The target was protein ImuA from Alphaproteobacteria, in a sequence that may represent a single domain. The binder was a nanobody (VHH) of 119 residues. Both chains are numbered sequentially, without an antibody numbering scheme.

Target sequence: MSADLFSSFPLRKARVHEVLGPAAVSFAAVTAAQAGAGLLWVREGWRGEMPNPVGLSPYFDPSTLLVAQVKTQADGLAVMEEALRDGALPLVVIELGQPLGLTPGRRLQLAAQAGQSTGLCLISDGMGSNAAETRWQCAPVFDPVFDPGDSTLQRWDLIKNKSGTLGAWHVRWDTASRRLRMVSPAGK

Starting nanobody: QVQLQESGGGLVQAGGSLRLSCAASGIAFRAAFGAWYRQTPGKQRERIAIILTSGFTAYVDSVKGRFTISRDDAKNTMYLQMNSLIPEDTAVYYCNLGLLSSGRLEDFWGRGTQVTVSS

The two are predicted to dock like this:
């Protein structure tokens, strides 16, 4: 059970993955920390400003974040596909507001393979593509041992995995070492 | 052979503007991933703006709204328009072209141009 987390994370390169849940942005930030410098974040302009840079700084230097604001999801997918195919950036993240169908999802997978880059789609429940390599559901977990304000305990559920086993884990991001630590397997 | 030549750097007062140019020979900008980097002494070169082959652009937060990357395919030249300059923008600026071939990114660099912003 616990061995499967690190067989599935860090995310497989040259593939596109999905994440949902209240800790999805946190999952994306951990992914960016593992991928190194060079993150493009694609979002529609109506969503407003990016998450607070202070909230991202435990994971990576937010001053290196490239942001593409687009008018529509179709434009965002076109930008993501091109950036994945170009291969100049190791990670491309997109926030999706509408379901991603199989055909657009397959195009993203082909682009990631061509560029040897990693894609991550932030989705809402029920919006995923069958083309996704993995899909993760992430949420903060109340930790009664620690007071609020410093908790990094989260539950990560691997709810889709093309290449293998599903699973769930409690994880913690160690800010000092910048490493993801599996705290325990999660039940259920 | 691919050559990139930056120009337009220099000394400017805070609040001022400069336009950097990067002329290319041996490769077409429309066929490649374009970027501007900058470097201050003792630090790693940082990518601050990109332009995709489609013409789409993205920026780091520190320059967003002040800097604009563009290209002119007819002149085979990439530009960086730099407005509202602050002393923290003082650096050597490099143009970069990336070309993906057979799954491998090949980078081409200019020699750099100094930008100095006085307070």
């Amino acid at each position: 059970m616990s061995a499967d987390l690190f067989s599935s994370f860090p995310l497989r390169k040259a593939r596109v993955h999905e994440v949902l849940g209240p800790a999805a942005v946190s999952f994306a930030a951990v992914t960016a920390a593992q991928a190194g410098a060079g993150l493009l974040w694609v979002r529609e302009g109506w969503r407003g400003e990016m998450p607070n840079p202070v909230g991202l700084s435990p994971y990576f230097d937010p001053s290196t974040l490239l942001v593409a604001q687009v008018k529509t999801q179709a434009d965002g997918l076109a930008v993501m596909e091109e950036a994945l195919r170009d291969g100049a950036l190791p990670l491309v993240v997109i926030e999706l507001g509408q379901p991603l169908g199989l055909t657009p999802g397959r195009r993203l997978q082909l682009a990631a393979q061509a560029g040897q880059s990693t894609g991550l789609c932030l989705i809402s429940d029920g919006m995923g593509s069958n083309a996704a390599e993995t899909r993760w559901q992430c949420a903060p977990v109340f930790d009664p041992v620690f007071d609020p304000g410093d908790s990094t305990l989260q539950r990560w559920d691997l709810i889709k995995n093309k290449s293998g086993t599903l699973g769930a884990w409690h994880v913690r991001w160690d800010t000092a070492s910048r490493r993801l630590r599996m705290v325990s397997p999660a039940g259920k | 052979q691919v050559q990139l030549q930056e120009s337009g750097g220099g000394l400017v007062q805070a609040g001022g503007s400069l336009r950097l140019s990067c002329a290319a020979s041996g490769i077409a900008f429309r066929a490649a991933f374009g970027a501007w980097y900058r470097q201050t002494p003792g630090k790693q070169r940082e990518r601050i703006a990109i332009i995709l082959t489609s013409g789409f652009t993205a920026y780091v937060d520190s320059v967003k709204g002040r800097f604009t990357i563009s290209r002119d395919d007819a002149k085979n030249t990439m530009y960086l328009q730099m407005n509202s300059l602050i002393p923290e923008d003082t650096a050597v600026y490099y143009c970069n072209l990336g070309l993906l071939s057979s799954g491998r990114l090949e980078d081409f660099w200019g020699r750099g141009t100094q930008v100095t912003v006085s307070s």

The site on ImuA comprised a strand running from Leu66 to Gln69, a helix bearing Val79, Glu82, Ala83 and Asp86, and the following loop from Gly87 to Leu89, with Leu40 and Gly115 nearby. The starting nanobody met the strand and helix mainly through CDR2, while CDR1 and CDR3 lay toward the loop. All structures and binding effects described here were predicted by computation, and none was measured in a laboratory. Each trial mutated the running best, which was initially the starting design.

After A58M, the first trial, the binder was predicted to hold the target far more loosely than the running best. Ala58 in CDR2 had rested against Ala68 of the target strand, whereas the methionine variant could not be placed reliably on the target. The longer side chain probably lacked room so close to the strand. The mutation was discarded.

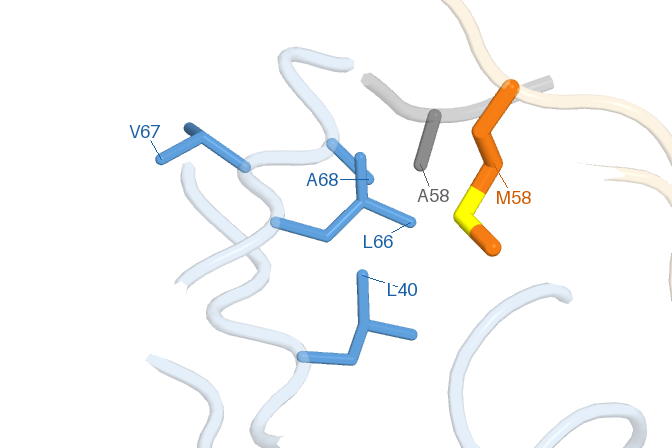
A58M near target Leu40, Leu66, Val67 and Ala68, with the old side chain in gray, the new one in orange and target residues in blue. Each close-up shows one of several predicted models, with close polar atoms joined by dashes; only those that persist from model to model count as bonds in the text.

Under the S54T/F56I/A58Y variant, predicted interaction with the target was strongly disfavoured. Binder Ser54 had hydrogen-bonded to target Glu82, and binder Phe56 had covered target Ala68, Val70 and Val79. No dependable binding arrangement emerged for the variant. Crowding by tyrosine at position 58 was plausible, but could not be separated from the other CDR2 changes.

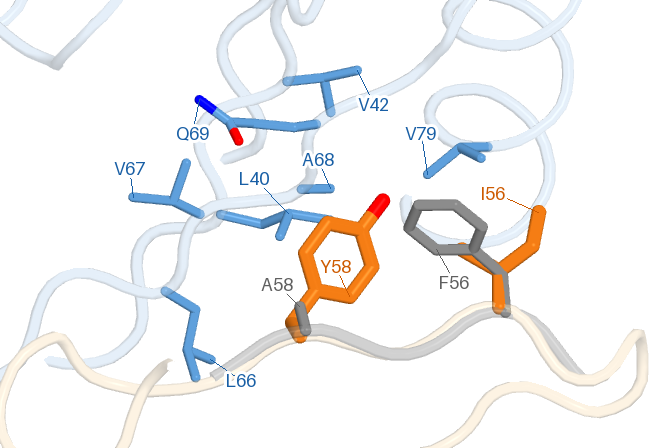
F56I and A58Y laid onto the earlier design's pose, near target Leu40, Leu66, Ala68 and Val79.

With L52F/T53A/A58S, the running best remained by far the better predicted binder. Binder Leu52 had lain against target Glu82, to which binder Thr53 had hydrogen-bonded through both backbone and side chain. The variant's position on the target was uncertain. Alanine necessarily removed the hydroxyl at position 53, but any of the three mutations could have contributed.

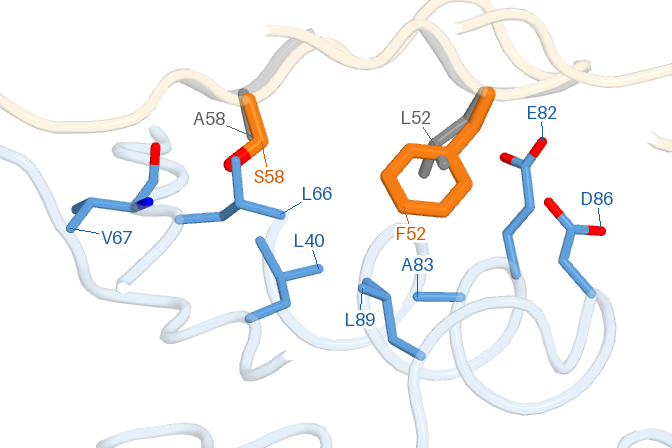
L52F and A58S laid onto the earlier design's pose, near target Leu66, Glu82, Ala83 and Asp86.

After Y59R, the modelled binder held on about as tightly as the running best. Binder Tyr59 had formed a backbone-to-backbone hydrogen bond with target Val67. Arginine only grazed target Leu65 to Val67, and binder Phe56 lost contact with target Val70. These losses did not explain the unchanged outcome, and the mutation was not kept.

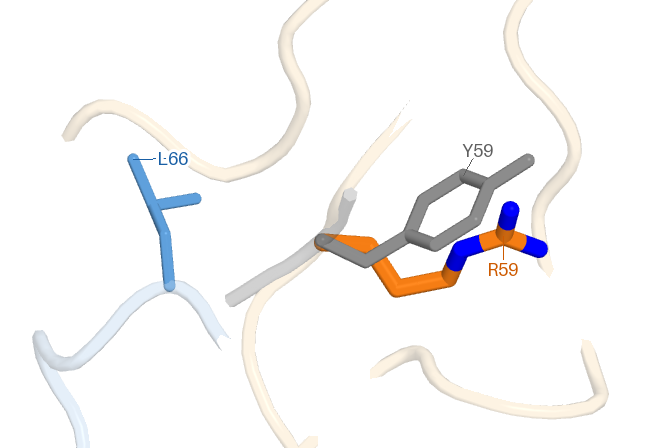
Y59R beside target Leu66.

Under F33V, predicted interaction was strongly favoured. Valine at this CDR1 position touched the same target residues as phenylalanine had, Asp86 and Ala88, but the surrounding interface shifted. Binder Thr53 now hydrogen-bonded to target Asp86, and binder Ala58 eased away from target Ala68. Binder Asp61 met target Met50, although this brought it near the like charge of target Glu49. The smaller side chain may have let the nanobody settle more comfortably against the end of the helix. This variant became the running best.

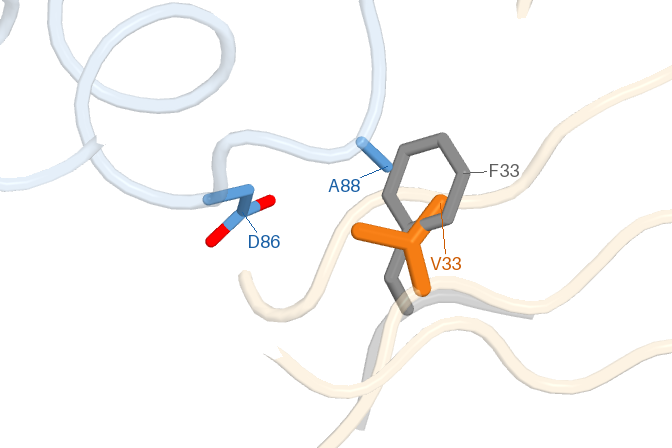
F33V beside target Asp86 and Ala88.

With L52A/T53I/A58Y, the running best was predicted to be much the better binder, and no reliable complex was obtained. Alanine shortened binder Leu52, which had covered target Glu82 and Ala83, while isoleucine removed the hydroxyl that had bonded to target Asp86. Tyrosine again added bulk beside the strand. Each change was a possible liability, and none was isolated.

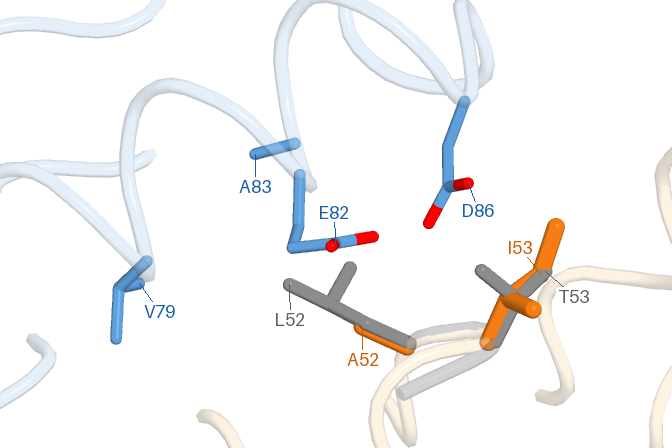
T53I and L52A laid onto the earlier design's pose, near target Val79, Glu82, Ala83 and Asp86.

After T53R/Y59F/L105F, the predicted hold on the target was about the same as that of the running best. Binder Arg53 replaced the threonine's hydrogen bonds to target Asp86 with a salt bridge, and its backbone bonded to target Glu82. Binder Phe59 preserved the backbone bond to target Val67, and Phe105 in CDR3 reached target Gly87 as well as Ala88. The salt bridge may simply have exchanged one adequate polar contact for another. None of these mutations was retained.

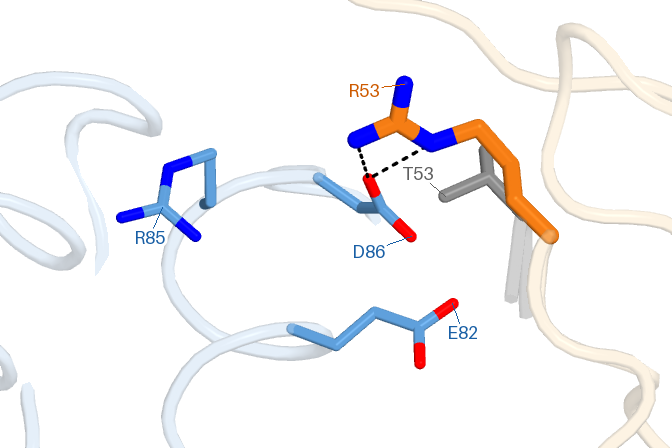
T53R near target Glu82, Arg85 and Asp86.

Under T53S/S54G/L100R, predicted interaction was greatly favoured. Binder Ser53 kept the hydrogen bonds to target Asp86, while the backbones of binder Gly54 and Gly55 bonded to target Glu82. Binder Phe56 moved from target Ala68 toward Ala78 and Glu82. In CDR3, where Leu100 had only touched target Gly115, arginine hydrogen-bonded to the backbones of target Gly87 and Gly115 and lay against Gln116. Either a closer-fitting CDR2 turn or the new CDR3 bonds could have accounted for the gain. All three mutations entered the running best.

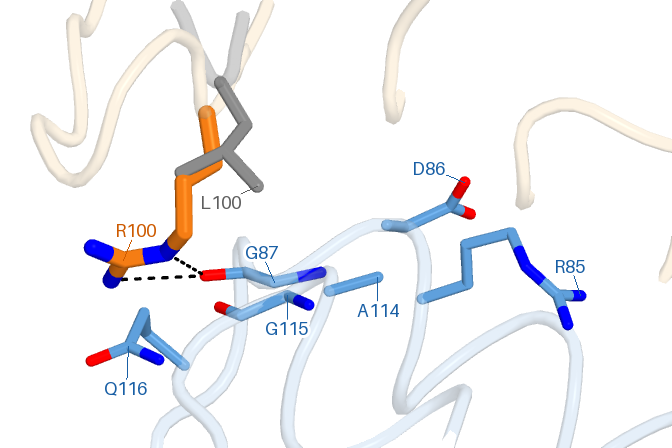
L100R near target Asp86, Gly87, Gly115 and Gln116.

With the reversion R100L, the running best was matched in predicted binding. Leucine gave up the arginine's hydrogen bonds and touched only target Gly115. Because this cost little, the preceding gain most likely came from T53S and S54G, singly or together. The running best kept Arg100.

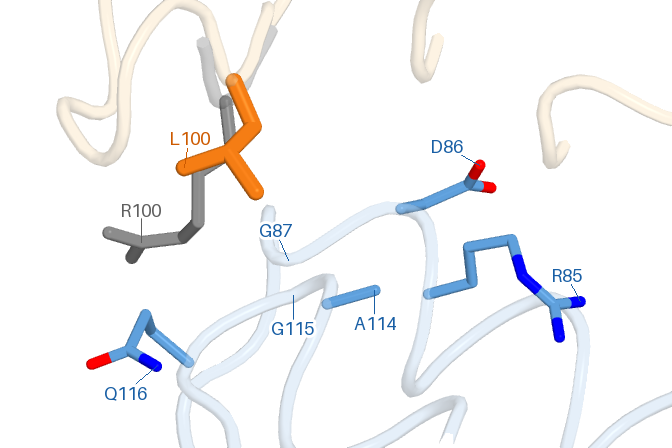
R100L near target Gly87, Gly115 and Gln116.

After R100T, the binder was again expected to hold about as tightly as the running best. Threonine lost the arginine's contacts but hydrogen-bonded to the backbone of target Asp86. Long and charged, hydrophobic, and small and polar side chains had now performed alike, suggesting that position 100 contributed little in this background. Arginine remained.

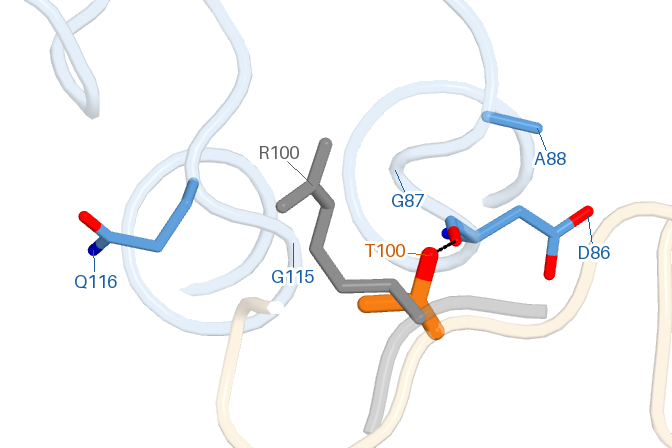
R100T near target Asp86, Gly87 and Gly115.

Under S53R/G54K/F56V, predicted interaction was disfavoured. Binder Arg53 formed a salt bridge with target Asp86, and binder Lys54 lay against target Glu82 without forming one. Binder Val56 touched only target Val79, and binder Gly55 lost its backbone bond to Glu82. New contacts from binder Arg47 and Arg100 did not compensate. Although positive charges might seem suited to this acidic helix, larger residues may have disturbed the compact turn, and the reduced coverage at position 56 may also have mattered. The variant was set aside.

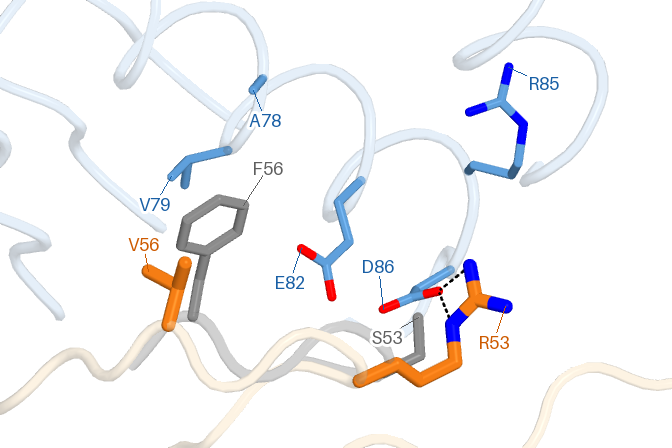
S53R and F56V near target Val79, Glu82 and Asp86.

With L105F alone, predicted binding matched that of the running best. The ring added target Gly87 to the leucine's contact with Ala88, but binder Arg100 no longer lay against Gly87, and binder Gly55 lost its bond to target Glu82. The extra bulk appeared to redistribute contact without improving it, and Leu105 stayed.

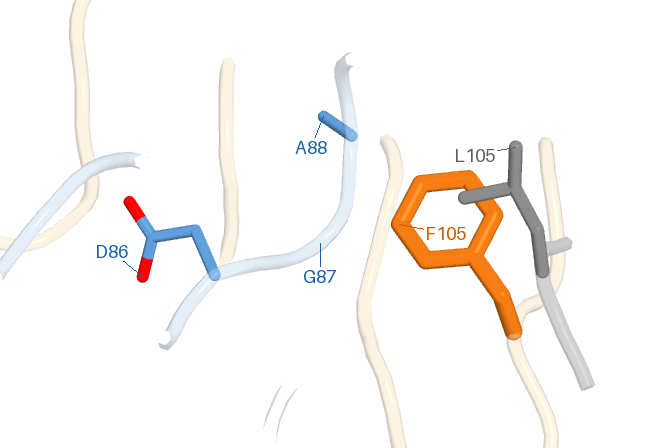
L105F beside target Asp86, Gly87 and Ala88.

After A28L/L52F/F56G, the binder was predicted to hold more tightly than the running best. Binder Leu52 had touched only target Glu82 and Ala83, whereas Phe52 reached target Leu40, Val79, Ala83, Asp86 and Leu89, a largely hydrophobic patch suited to an aromatic ring. Binder Gly56 took over the backbone bond to Glu82 from Gly54 and Gly55. Binder Ile50 reached target Leu89, and binder Asp61 drew away from target Glu49. Position 28 made no lasting contact before or after.

Removing the ring at position 56 may have made room for one at 52. That would be consistent with the poor result of L52F/T53A/A58S, which had retained Phe56, although no variant isolated the effect. All three mutations were carried forward.

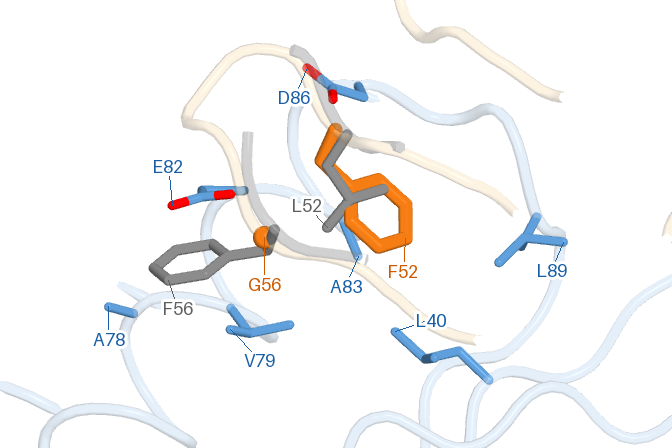
L52F and F56G near target Leu40, Val79, Glu82, Ala83, Asp86 and Leu89.

Under V33L/T57S/Y59H, predicted interaction was heavily disfavoured. Binder Ser57 only brushed the target strand, as threonine had, and binder His59 kept the backbone bond to target Val67. Binder Leu33, however, lost contact with target Ala88. Binder Ile50 also left target Leu89, binder Lys64 lost its hydrogen bond to target Gln69, and binder Arg100 no longer rested on target Gly115. Given the benefit of F33V, renewed bulk at position 33 was a reasonable but unproven cause, and the variant was rejected.

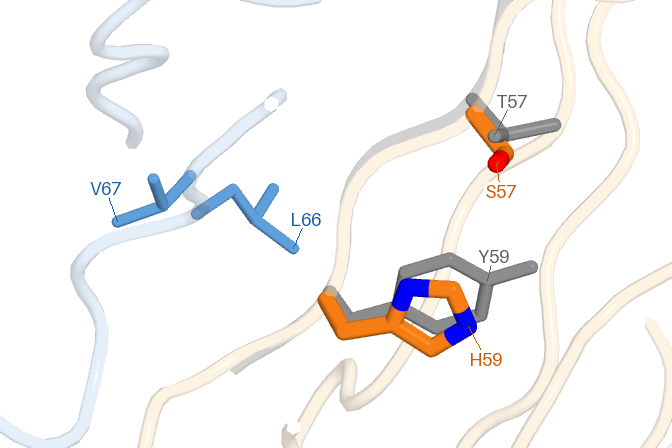
Y59H and T57S beside target Leu66 and Val67.

With F52L/R100L/L105I, the running best was by a wide margin the better predicted binder, and the variant had no well-defined placement. It removed the ring on the hydrophobic patch, gave up the hydrogen bonds of binder Arg100, and altered the side chain on target Ala88. Since R100L had been tolerated earlier, F52L was the likelier cause, particularly with no Phe56 remaining, though L105I could not be excluded.

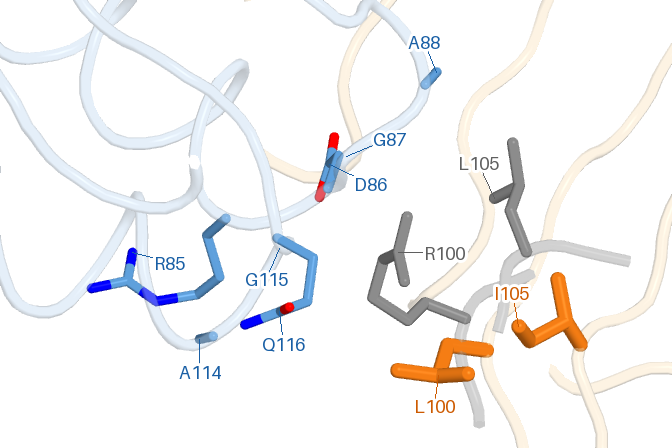
R100L and L105I laid onto the earlier design's pose, near target Asp86, Gly87, Ala88 and Gly115.

After A58M was tried in this newer background, the predicted hold was far looser than that of the running best. Binder Ala58 now sat against target Leu66, Val67 and Ala68, and methionine again left the complex unresolved. The same result from a single mutation in two backgrounds supported a tight limit on space here.

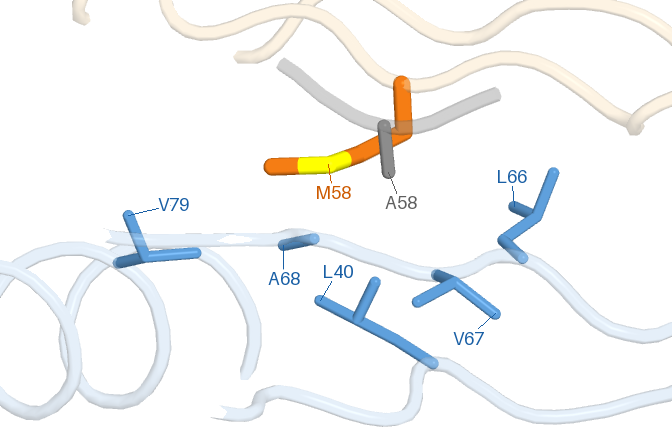
A58M near target Leu40, Leu66, Val67, Ala68 and Val79.

Under V33Y/A58T/R100F, predicted interaction was strongly disfavoured, and no trustworthy arrangement was found. Tyrosine restored a ring where binder Val33 had met target Asp86 and Ala88, and threonine added a branch against the strand. Phenylalanine could not reproduce the side-chain hydrogen bonds of binder Arg100. Crowding at positions 33 and 58 fitted earlier results, but the contributions were inseparable.

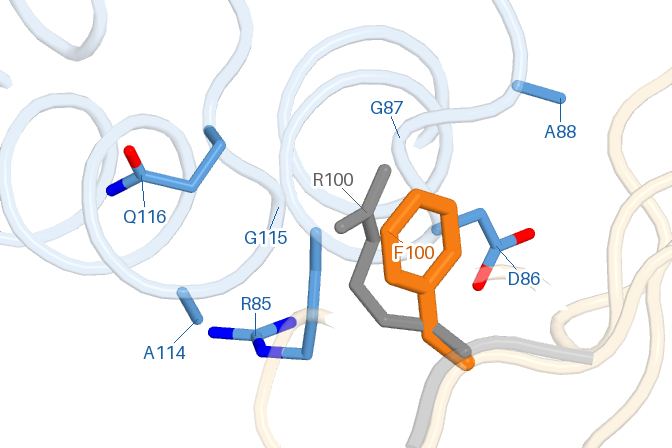
R100F laid onto the earlier design's pose, near target Asp86, Gly87, Gly115 and Gln116.

The best design overall therefore carried A28L/F33V/L52F/T53S/S54G/F56G/L100R. It was predicted to bind far better than the starting nanobody, with a confidently modelled interface.

Final nanobody: QVQLQESGGGLVQAGGSLRLSCAASGILFRAAVGAWYRQTPGKQRERIAIIFSGGGTAYVDSVKGRFTISRDDAKNTMYLQMNSLIPEDTAVYYCNLGLRSSGRLEDFWGRGTQVTVSS

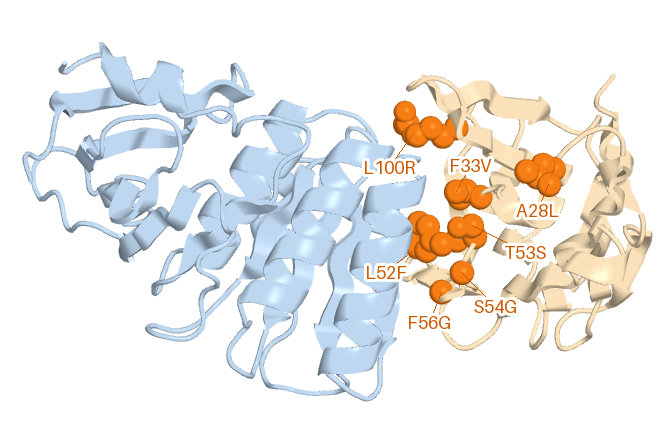
The whole final complex, with the target in pale blue, the binder in pale orange and side chains that differ from the start as orange spheres.

The predictions favoured an interface carried by a compact CDR2. This placed phenylalanine at position 52 on the hydrophobic patch around target Val79, Ala83 and Leu89, serine at 53 bonded to target Asp86, and glycines at 54 and 56, the latter offering its backbone to target Glu82. These residues were selected in combination and are best regarded as a set. Along the target strand, the favoured design had alanine at 58 and a backbone bond from 59 to Val67, supported by binder Ile50, Val60 and Lys64. Valine at 33 suited target Asp86 and Ala88, while positions 59, 100 and 105 tolerated some substitution.

The changes to avoid were replacing Ala58, since every variant that did so fared far worse, and probably enlarging Val33 or shrinking Phe52. Added positive charge facing the acidic helix brought no predicted benefit in the combinations tried. Overall, the predictions favoured close fit, with small side chains where the chains approached each other and one aromatic ring where the target offered hydrophobic surface.